The target, a PepSY domain-containing protein from Hyphomicrobiales: MSRAFVSEGNSVPQVFASADSAESAANLQRAMDGKDYDYEVRPRQRGGYMVARLSKDGTFDSWVEE

The starting antibody Fv: VH: QVQLVQSGAEVKKPGSSVKVSCKASGGTFSYLNISWVRQAPGQGLEWMGWIFVYPDLTNYAQKFQGRVIITADESSNTAYMELNSLKSEDTAVYYCAKGLFVRDSRGRWSYTGAFDIWGQGTMVTVSS VL: DIVLTQTPLSLPVSLGDQASISCRSSQSLLSSNGKNHLHWYLQKPGQSPKLLIYKASDRFSGVPDRFSGSGSGTDFTLKISRVEAEDLGVYFCSQYGRKDVITFGAGTKLELK

Here is the predicted structure of the unmutated complex.
């Protein structure tokens, strides 16, 4: 196995059917670690919503997964 | 195992536009983060912007805001960078590059802002 | 934007020397989560850049252990314990920070005396 191929794209972001369900998921995440991260609901161009996990300085860190 | 192959060199006149392609293979294109980075002859590296393919979400460096458009076509596994209103100062090699995600201590795939795979580069020359 | 200042801009060496390259950030790169998003690349003549070190000190897969990165906050160092011919080229640091902006240092050319 080549070490030049670090695991990439193994993240499977959760896609929510509505902004309301995405915001509910964001609120759950805030309750767990909102002292360490901020959360934003972001629309997907092809439909649905995703939740971005941001460092406190606003820098994108990761997508909320299932 | 991801590979990025870019379109060929271009010669353009000032005021025109260029669209450089970056075809990905060997991974799942939808999960990629693709950046565009340029390098003028004999100069350093300059980040232009990135796209997250799956959400079709872009971010651009302030210098290029309003002139650059980064897109992705999932049906062809190809990302594009279009630069408008070209000037001689835009003469450079343009690279596409894949963002690196690493597993953090909580098991999340965290974006590092590092580029682990680079395309071969596309020379764009802007001259009268 | 965060400015990265590399020193020296040119570093002449003999093969087998230890080399040390500095990258200084205009603002702390240490995130609230303890991460330093500071990365090092080597670009050989006529080639695309290649990743060496990410997150200040993590060696990328396939990179020889003679390369090491260190530092936190504003001051970062790349060291090469024994320079080999294939190590010659231009070294860039880069950072990822506020507003998801990525910037590069101006580069340090590692070249033979």
């Amino acid at each position: 196995m080549s070490r030049a191929f670090v695991s990439e794209g193994n993240s499977v972001p959760q896609v929510f059917a509505s902004a309301d369900s995405a915001e509910s998921a964001a609120n759950l995440q805030r309750a767990m670690d909102g002292k360490d991260y901020d959360y934003e609901v972001r629309p997907r161009q092809r439909g649905g919503y995703m939740v971005a996990r941001l460092s406190k300085d606003g820098t994108f860190d990761s997508w909320v997964e299932e | 195992q991801v590979q990025l192959v870019q379109s060929g060199a271009e010669v353009k006149k000032p005021g025109s536009s260029v669209k450089v392609s970056c075809k990905a293979s060997g991974g799942t294109f939808s999960y990629l983060n693709i950046s565009w980075v340029r390098q003028a002859p004999g100069q350093g590296l300059e980040w232009m912007g990135w796209i997250f393919v799956y959400p079709d979400l872009t971010n651009y460096a302030q210098k290029f805001q309003g002139r650059v458009i980064i897109t992705a076509d999932e049906s062809s596994n190809t990302a594009y960078m279009e630069l408008n209103s070209l000037k001689s100062e835009d003469t450079a090699v343009y690279y596409c590059a894949k963002g690196l995600f690493v597993r953090d201590s909580r098991g999340r795939w965290s974006y590092t802002g590092a580029f682990d795979i680079w395309g071969q580069g596309t020379m764009v020359t802007v001259s009268s | 934007d965060i400015v990265l200042t590399q020193t020296p801009l040119s570093l002449p060496v003999s093969l087998g020397d230890q080399a040390s390259i500095s990258c200084r950030s205009s603002q702390s790169l240490l995130s609230s989560n303890g991460k330093n998003h500071l990365h090092w690349y080597l670009q050989k003549p006529g080639q695309s850049p290649k990743l060496l070190i990410y997150k200040a000190s993590d060696r990328f897969s396939g990179v020889p252990d003679r390369f090491s990165g260190s530092g936190s906050g504003t001051d970062f160092t790349l060291k090469i314990s024994r320079v080999e011919a294939e190590d010659l080229g231009v070294y860039f640091c880069s950072q990822y920070g506020r507003k998801d902006v990525i910037t590069f240092g101006a580069g340090t050319k590692l070249e033979l005396k």

The site centers on a target stretch running from loop residues T59 and F60 into a strand carrying D61 and W63. The antibody's light-chain CDR3 meets T59 and F60, its heavy-chain CDR3 lies along D61, and its heavy-chain CDR2 covers W63 and nearby R42, R44 and M50.

Residues are numbered sequentially along each chain, not by an antibody scheme. Every structure and every shift in binding described here comes from computation, not experiment.

## Candidate 1: Two tyrosines

The first swaps are heavy-chain Y54→K + light-chain F60→M + light-chain Y96→S. Y54 rests against target V15, R44 and M50, while Y96 contacts target T59 and hydrogen-bonds to the target's F60 backbone. The light chain's own F60 has no stable contact.

The candidate is predicted to bind worse. It cannot be placed reliably on the target, though losing the tyrosine rings is a plausible cause.

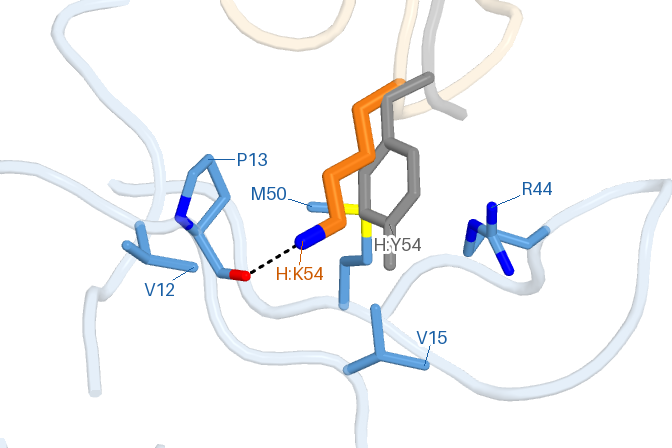
Heavy-chain Y54→K near target V12, P13, V15, R44 and M50, with the old side chain gray, the new one orange and the target blue. Dashes in these pictures mark polar contacts in a single prediction; the discussion ignores those that don't recur across predictions.

## Candidate 2: Light-chain charges

Next comes light-chain K35→H + S61→A + D100→I. K35 forms a salt bridge with target D61, S61 grazes target A4, and D100 hydrogen-bonds to the target's F60 backbone.

These swaps are expected to hurt. H35 and A61 find no lasting partner, and I100 only brushes target G58. The lost salt bridge and hydrogen bond probably account for the decline.

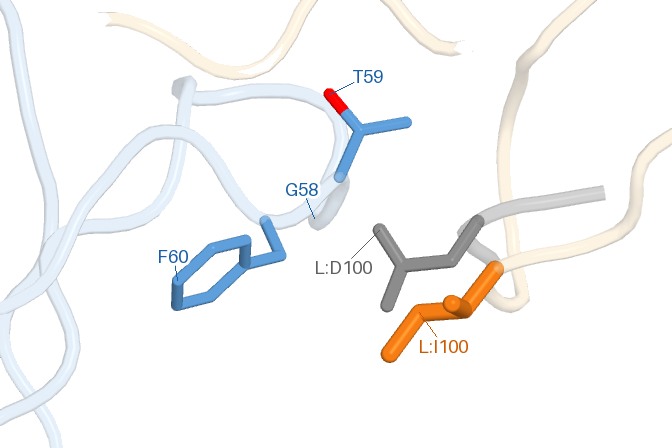
Light-chain D100→I beside target G58, T59 and F60.

## Candidate 3: Glycine in heavy-chain CDR3

Heavy-chain Y111→G changes a residue that leans on target F60 and pairs backbone to backbone with target D61.

Predicted binding is much worse, with no dependable placement of the antibody. Glycine removes the ring and adds flexibility, which may loosen the backbone pairing too.

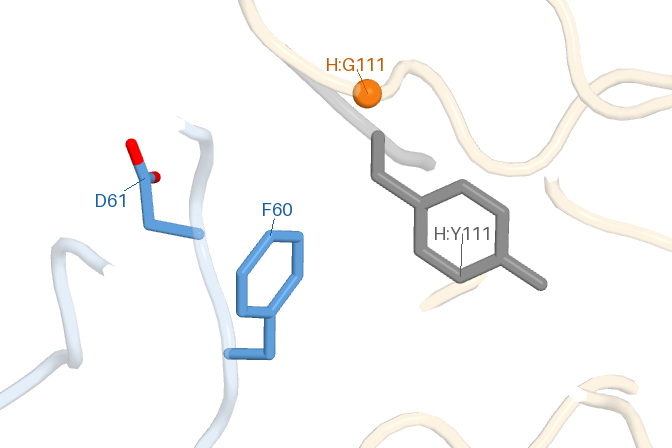
Heavy-chain Y111→G beside target F60 and D61.

## Candidate 4: Rings in three loops

This candidate combines heavy-chain P55→L + heavy-chain W109→S + light-chain Y96→T. On the target, P55 touches M50 and W63, W109 lies against N10 and S11, and Y96 holds T59 and the F60 backbone.

It is predicted to bind worse. The modelled arrangement is too uncertain to show new contacts, and any of the swaps could be responsible.

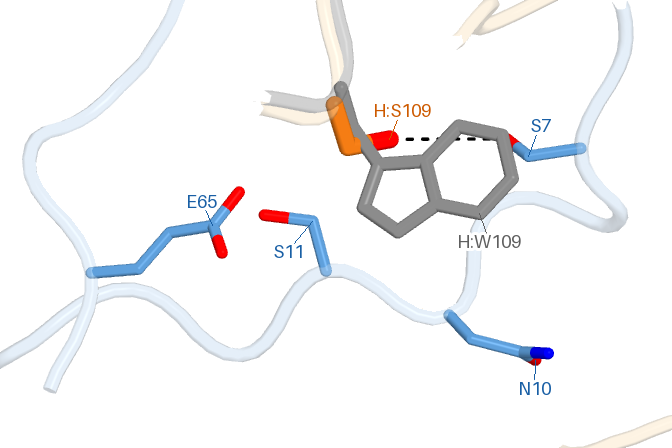
Heavy-chain W109→S near target S7, N10, S11 and E65.

## Candidate 5: Leucine to glutamine

Heavy-chain L57→Q replaces a leucine sitting against target R42 and W63.

The swap is expected to help, and this becomes the best design so far. Q57 still touches W63 and adds a hydrogen bond to the target's P43 backbone. Glutamine seems to suit a spot where an aromatic surface borders polar groups.

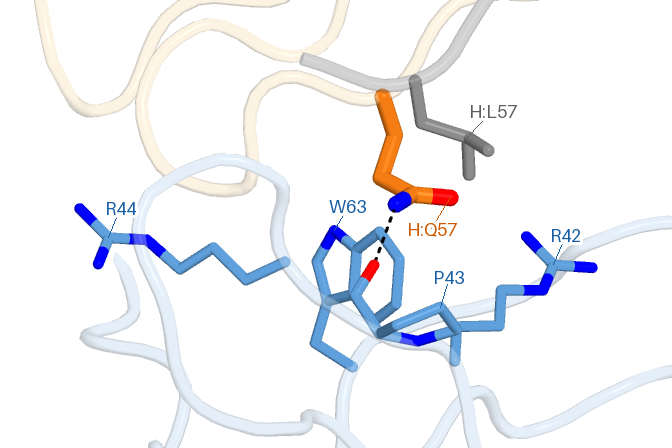
Heavy-chain L57→Q among target R42, P43, R44 and W63.

## Candidate 6: Two hydrophobes and an amide

On top of Q57 come heavy-chain L32→F + heavy-chain Y54→I + light-chain D100→N. L32 has no regular partner, Y54 touches target P13, V15 and R44, and D100 contacts target F60 and bonds to its backbone.

This candidate is predicted to bind much better, and all three swaps carry forward. I54 nestles against target R44 and M50, N100 keeps the backbone bond, and F32 makes no lasting contact. Nearby, heavy-chain Y31 reaches target P13, heavy-chain P55 reaches target R44, and heavy-chain Q57 moves its hydrogen bond to target R42. The smaller isoleucine may let CDR2 seat more snugly, but its share of the gain is not isolated.

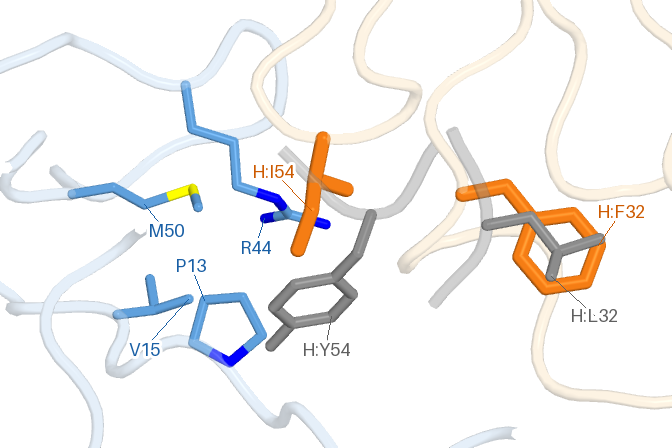
Heavy-chain Y54→I + L32→F with target P13, V15, R44 and M50.

## Candidate 7: Along heavy-chain CDR3

The swaps are heavy-chain L100→Y + S110→T + Y111→Q. L100 now has no stable contact, S110 hydrogen-bonds to target D61, and Y111 engages target F60 and the D61 backbone.

Together they are expected to hurt. The antibody shifts, Y100 finds no partner, and T110 touches D61 without the hydrogen bond. Q111 keeps the tyrosine's contacts, though it may cover F60 less well than a ring.

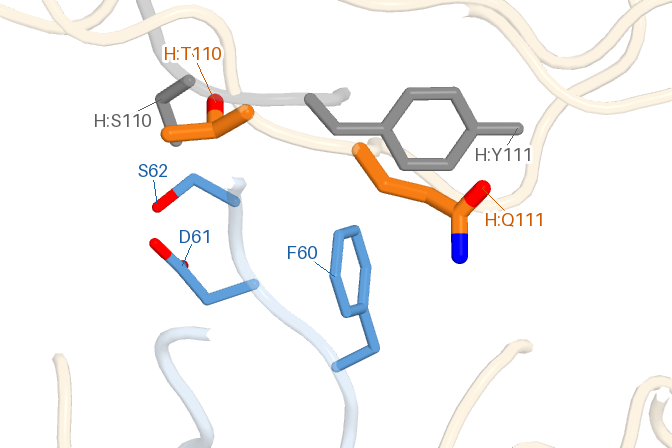
Heavy-chain Y111→Q + S110→T along target F60, D61 and S62.

## Candidate 8: Valine, glutamate and histidine

Here the set is heavy-chain Q57→V + heavy-chain D116→E + light-chain Y96→H. Q57 bonds to target R42, D116 has no consistent contact, and Y96 holds target T59 and the F60 backbone.

The result is predicted to bind much worse. In a shifted complex, V57 touches target W63, E116 bonds to the target's S7 backbone, and H96 retains only T59. Losing the hydrogen bonds to R42 and F60 likely contributes.

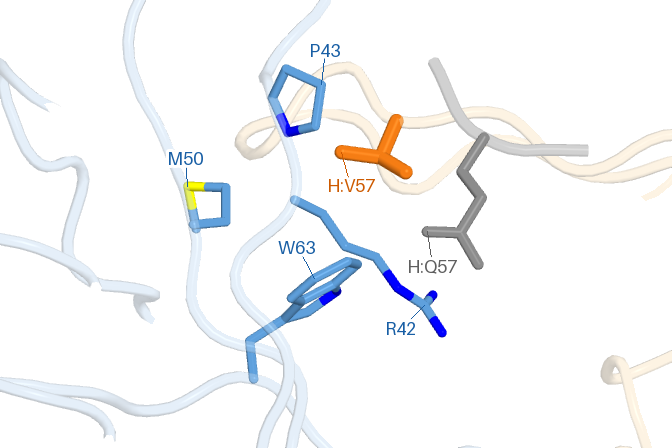
Heavy-chain Q57→V near target R42, P43, M50 and W63.

## Candidate 9: Around the target's aromatics

This one tries heavy-chain F52→V + heavy-chain S110→N + light-chain N100→Y. F52 sits against target F60 and W63, while S110 and N100 bond to target D61 and the F60 backbone, respectively.

The combination is expected to hurt badly. V52 still reaches both aromatics, N110 makes only glancing contacts, and Y100 turns to target S55 and T59. The antibody moves and heavy-chain P55 loses its hold, suggesting that the altered side-chain sizes upset the wider fit.

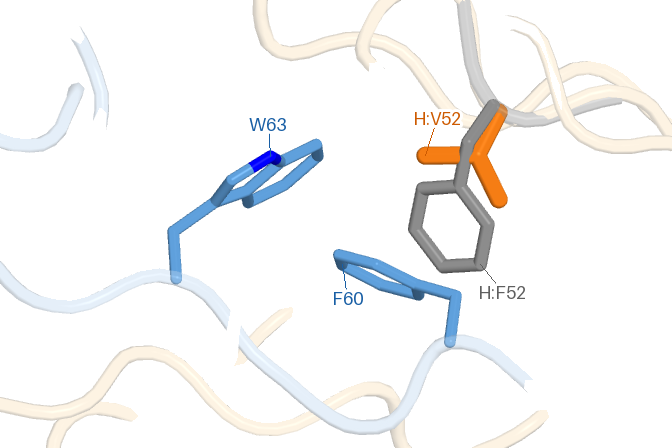
Heavy-chain F52→V with target F60 and W63, the old binder overlaid on the new pose.

## Candidate 10: An acid in light-chain CDR3

Light-chain Y96→E changes only the tyrosine that meets target T59 and the F60 backbone.

It is predicted to bind much worse, and no trustworthy complex emerges. A charged, flexible glutamate is probably a poor substitute for the broad ring.

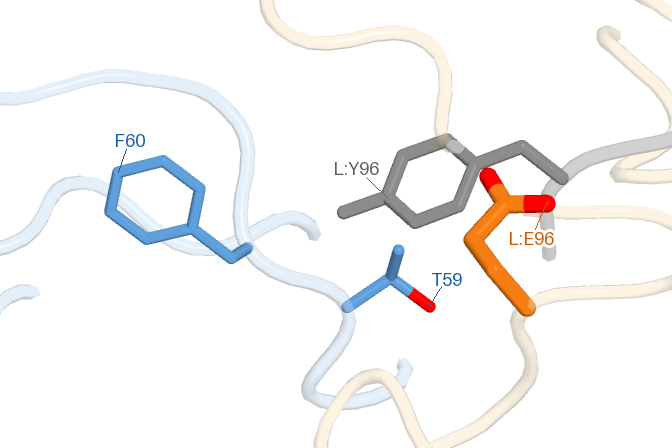
Light-chain Y96→E beside target T59 and F60.

## Candidate 11: Smaller side chains

In heavy-chain Y31→N + Q57→T + S110→A, each residue shrinks. Y31 rests on target V12 and P13, Q57 bonds to target R42, and S110 bonds to target D61.

Binding is expected to suffer. N31 and A110 merely skim the target, and T57 has no stable contact. The shorter side chains appear to fall short of their partners.

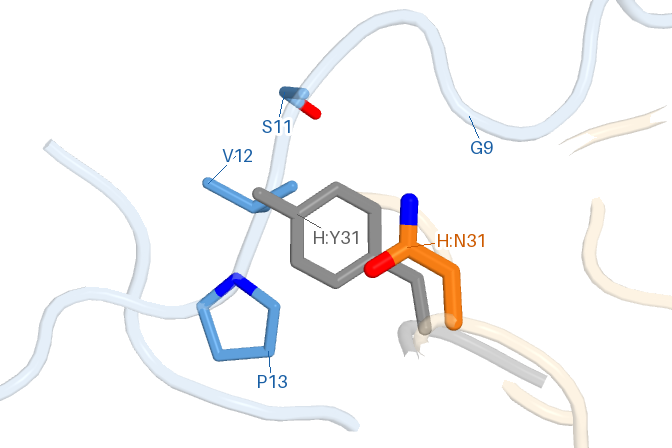
Heavy-chain Y31→N near target G9, S11, V12 and P13.

## Candidate 12: Both CDR3 loops

The swaps are heavy-chain D104→E + heavy-chain W109→H + light-chain R98→K. D104 sits near the similarly charged target D61, W109 touches target N10, S11 and E65, and R98 grazes target D57 and T59.

Predicted to bind better, this becomes the best design so far. E104 remains near D61 but reaches a salt bridge with target R53. H109 lies along target G9 to S11 and hydrogen-bonds to E65 through both backbone and side chain, while K98 stays marginal. The new polar contacts may explain the gain, even as heavy-chain S110 loses its bond to D61.

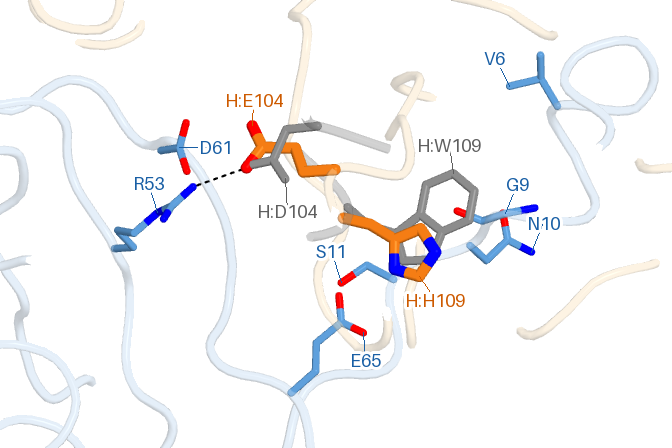
Heavy-chain W109→H + D104→E with target V6, G9, N10, S11, R53, D61 and E65.

## Candidate 13: Three original residues

Heavy-chain H109→W + light-chain K98→R + light-chain N100→D restores starting residues. H109 contacts target G9 to S11 and E65, K98 brushes target D57 and T59, and N100 bonds to the target's F60 backbone.

Predicted binding is about unchanged, so candidate 12 stays. W109 spreads across target S7 to S11 and E65, while R98 and D100 behave like the residues they replace. Heavy-chain E104 loses its salt bridge, so neither that bridge nor the histidine looks indispensable.

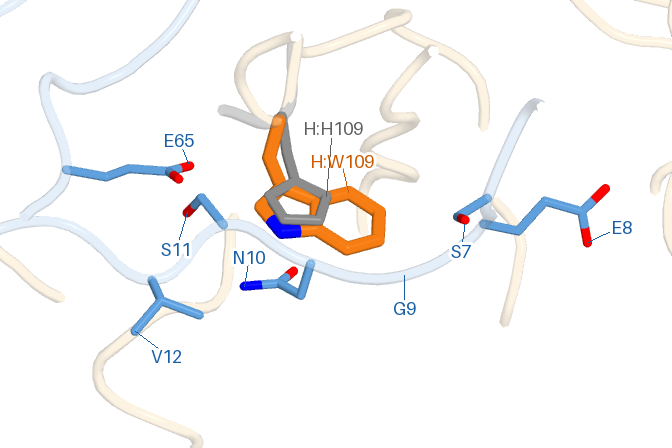
Heavy-chain H109→W beside target S7 through V12 and E65.

## Candidate 14: One glycine out, another in

Next is heavy-chain G27→Q + light-chain K98→G + light-chain N100→D. G27 has no regular contact, K98 skims target D57 and T59, and N100 bonds to the target's F60 backbone.

These swaps are expected to hurt. Q27 stays uninvolved, D100 keeps the bond, and backbone bonding to T59 passes from light-chain G97 to G98 and K99. The contacts do not explain the decline, though glycine may loosen the loop.

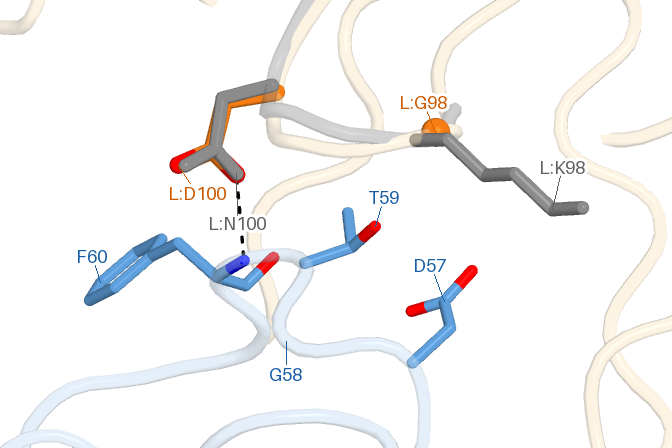
Light-chain N100→D + K98→G along target D57, G58, T59 and F60.

## Candidate 15: Larger side chains

Heavy-chain Q57→W + heavy-chain R108→W + light-chain S32→L adds bulk. Q57 bonds to target R42, and R108 bonds to target Q29 and S62 while lying against the target's positive R53. S32 grazes target D36 and K56.

The candidate is predicted to bind about as well and is not kept. On the target, W57 covers R42, F60 and W63, W108 contacts Q29, Y39, R53, V64 and E65, and L32 meets K56. Broader packing may offset the lost polar contacts.

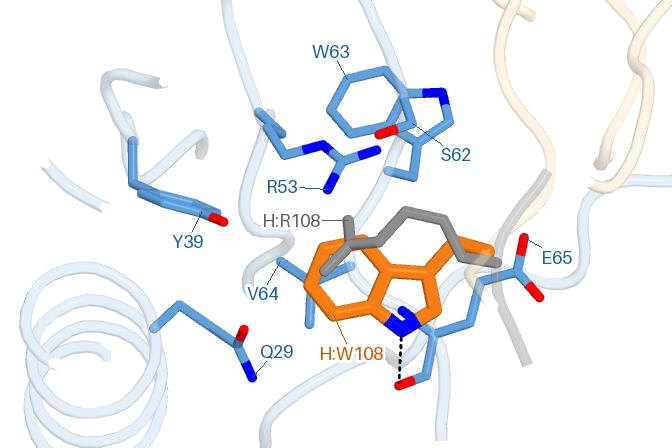
Heavy-chain R108→W among target Q29, Y39, R53 and S62 through E65.

## Candidate 16: Tyrosine to isoleucine

Light-chain Y96→I puts a branched hydrophobe where tyrosine touches target T59 and bonds to the F60 backbone.

The swap is expected to hurt greatly. I96 hardly reaches T59, and the hydrogen bond disappears. Hydrophobicity alone apparently cannot replace tyrosine's length and hydroxyl.

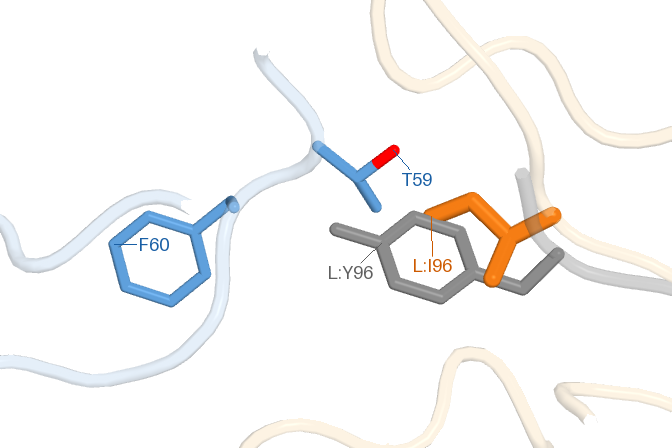
Light-chain Y96→I beside target T59 and F60.

## Candidate 17: Serine to tyrosine

Heavy-chain S110→Y enlarges a residue that now only brushes target D61 and S62.

Little change in binding is predicted, so serine stays. Y110 settles against D61 while heavy-chain E104 and R108 lose contact with target R53, perhaps an even trade.

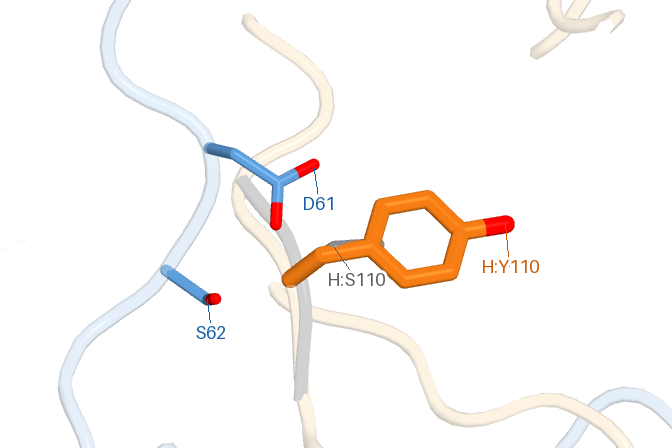
Heavy-chain S110→Y beside target D61 and S62.

## Candidate 18: A ring in light-chain CDR1

Light-chain S32→F replaces a serine in faint contact with target D36 and K56.

The swap is expected to be roughly neutral and is left out. F32 only skims target D57 and T59, and light-chain N33 loses its bond to target S55. Position 32 seems too peripheral to matter much.

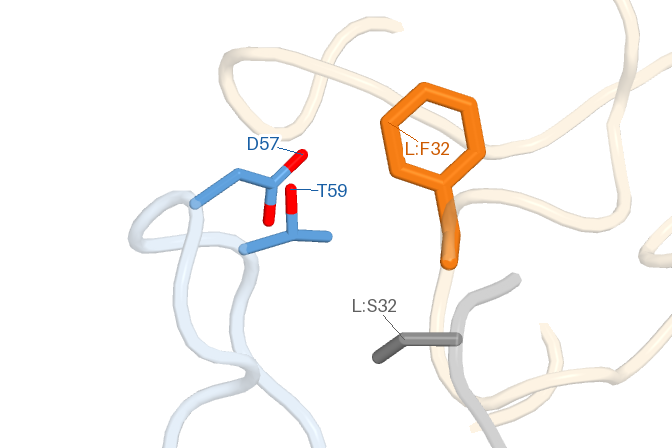
Light-chain S32→F with target D57 and T59, the old binder overlaid on the new pose.

## What this target wants

The best design overall is candidate 12, predicted to bind much better than the start, with a confidently modelled interface. It carries heavy-chain L32→F + Y54→I + L57→Q + D104→E + W109→H and light-chain R98→K + D100→N.

Its sequence: VH: QVQLVQSGAEVKKPGSSVKVSCKASGGTFSYFNISWVRQAPGQGLEWMGWIFVIPDQTNYAQKFQGRVIITADESSNTAYMELNSLKSEDTAVYYCAKGLFVRESRGRHSYTGAFDIWGQGTMVTVSS VL: DIVLTQTPLSLPVSLGDQASISCRSSQSLLSSNGKNHLHWYLQKPGQSPKLLIYKASDRFSGVPDRFSGSGSGTDFTLKISRVEAEDLGVYFCSQYGKKNVITFGAGTKLELK

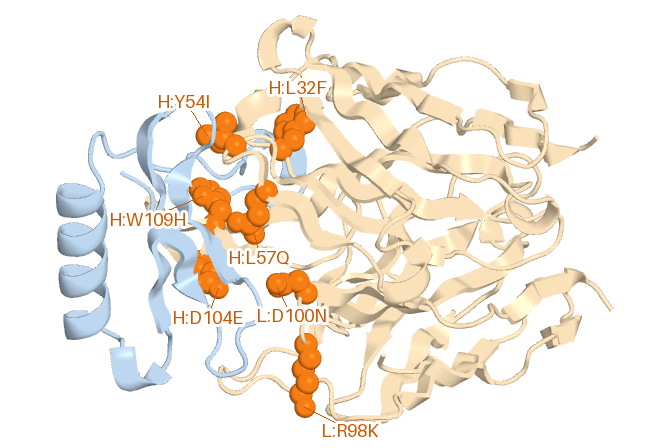
The final complex, with the target pale blue, the binder pale orange and side chains that differ from the start as orange spheres.

Above all, the predictions favor tyrosines against target T59 to D61. Light-chain Y96 and heavy-chain Y111 each combine packing with a hydrogen bond to the target's backbone, and every lone swap at either is expected to hurt greatly. With weaker evidence from combined swaps, they favor an aromatic at heavy-chain 52 against target F60 and W63, light-chain K35 opposite target D61, and asparagine or aspartate at light-chain 100.

Over target R44 and M50, the favored design uses compact, nonpolar heavy-chain I54 and P55, with heavy-chain Y31 covering target V12 and P13. At heavy-chain 57, glutamine is preferred to leucine, tryptophan appears tolerated, and the shorter valine and threonine occur only in candidates predicted to bind worse.

There is more freedom at heavy-chain 108 to 110 and light-chain 32, where large rings fit but bring no predicted gain. What the predictions discourage is stripping the central aromatics, shortening side chains that reach polar partners, and introducing glycine into the CDR3 loops.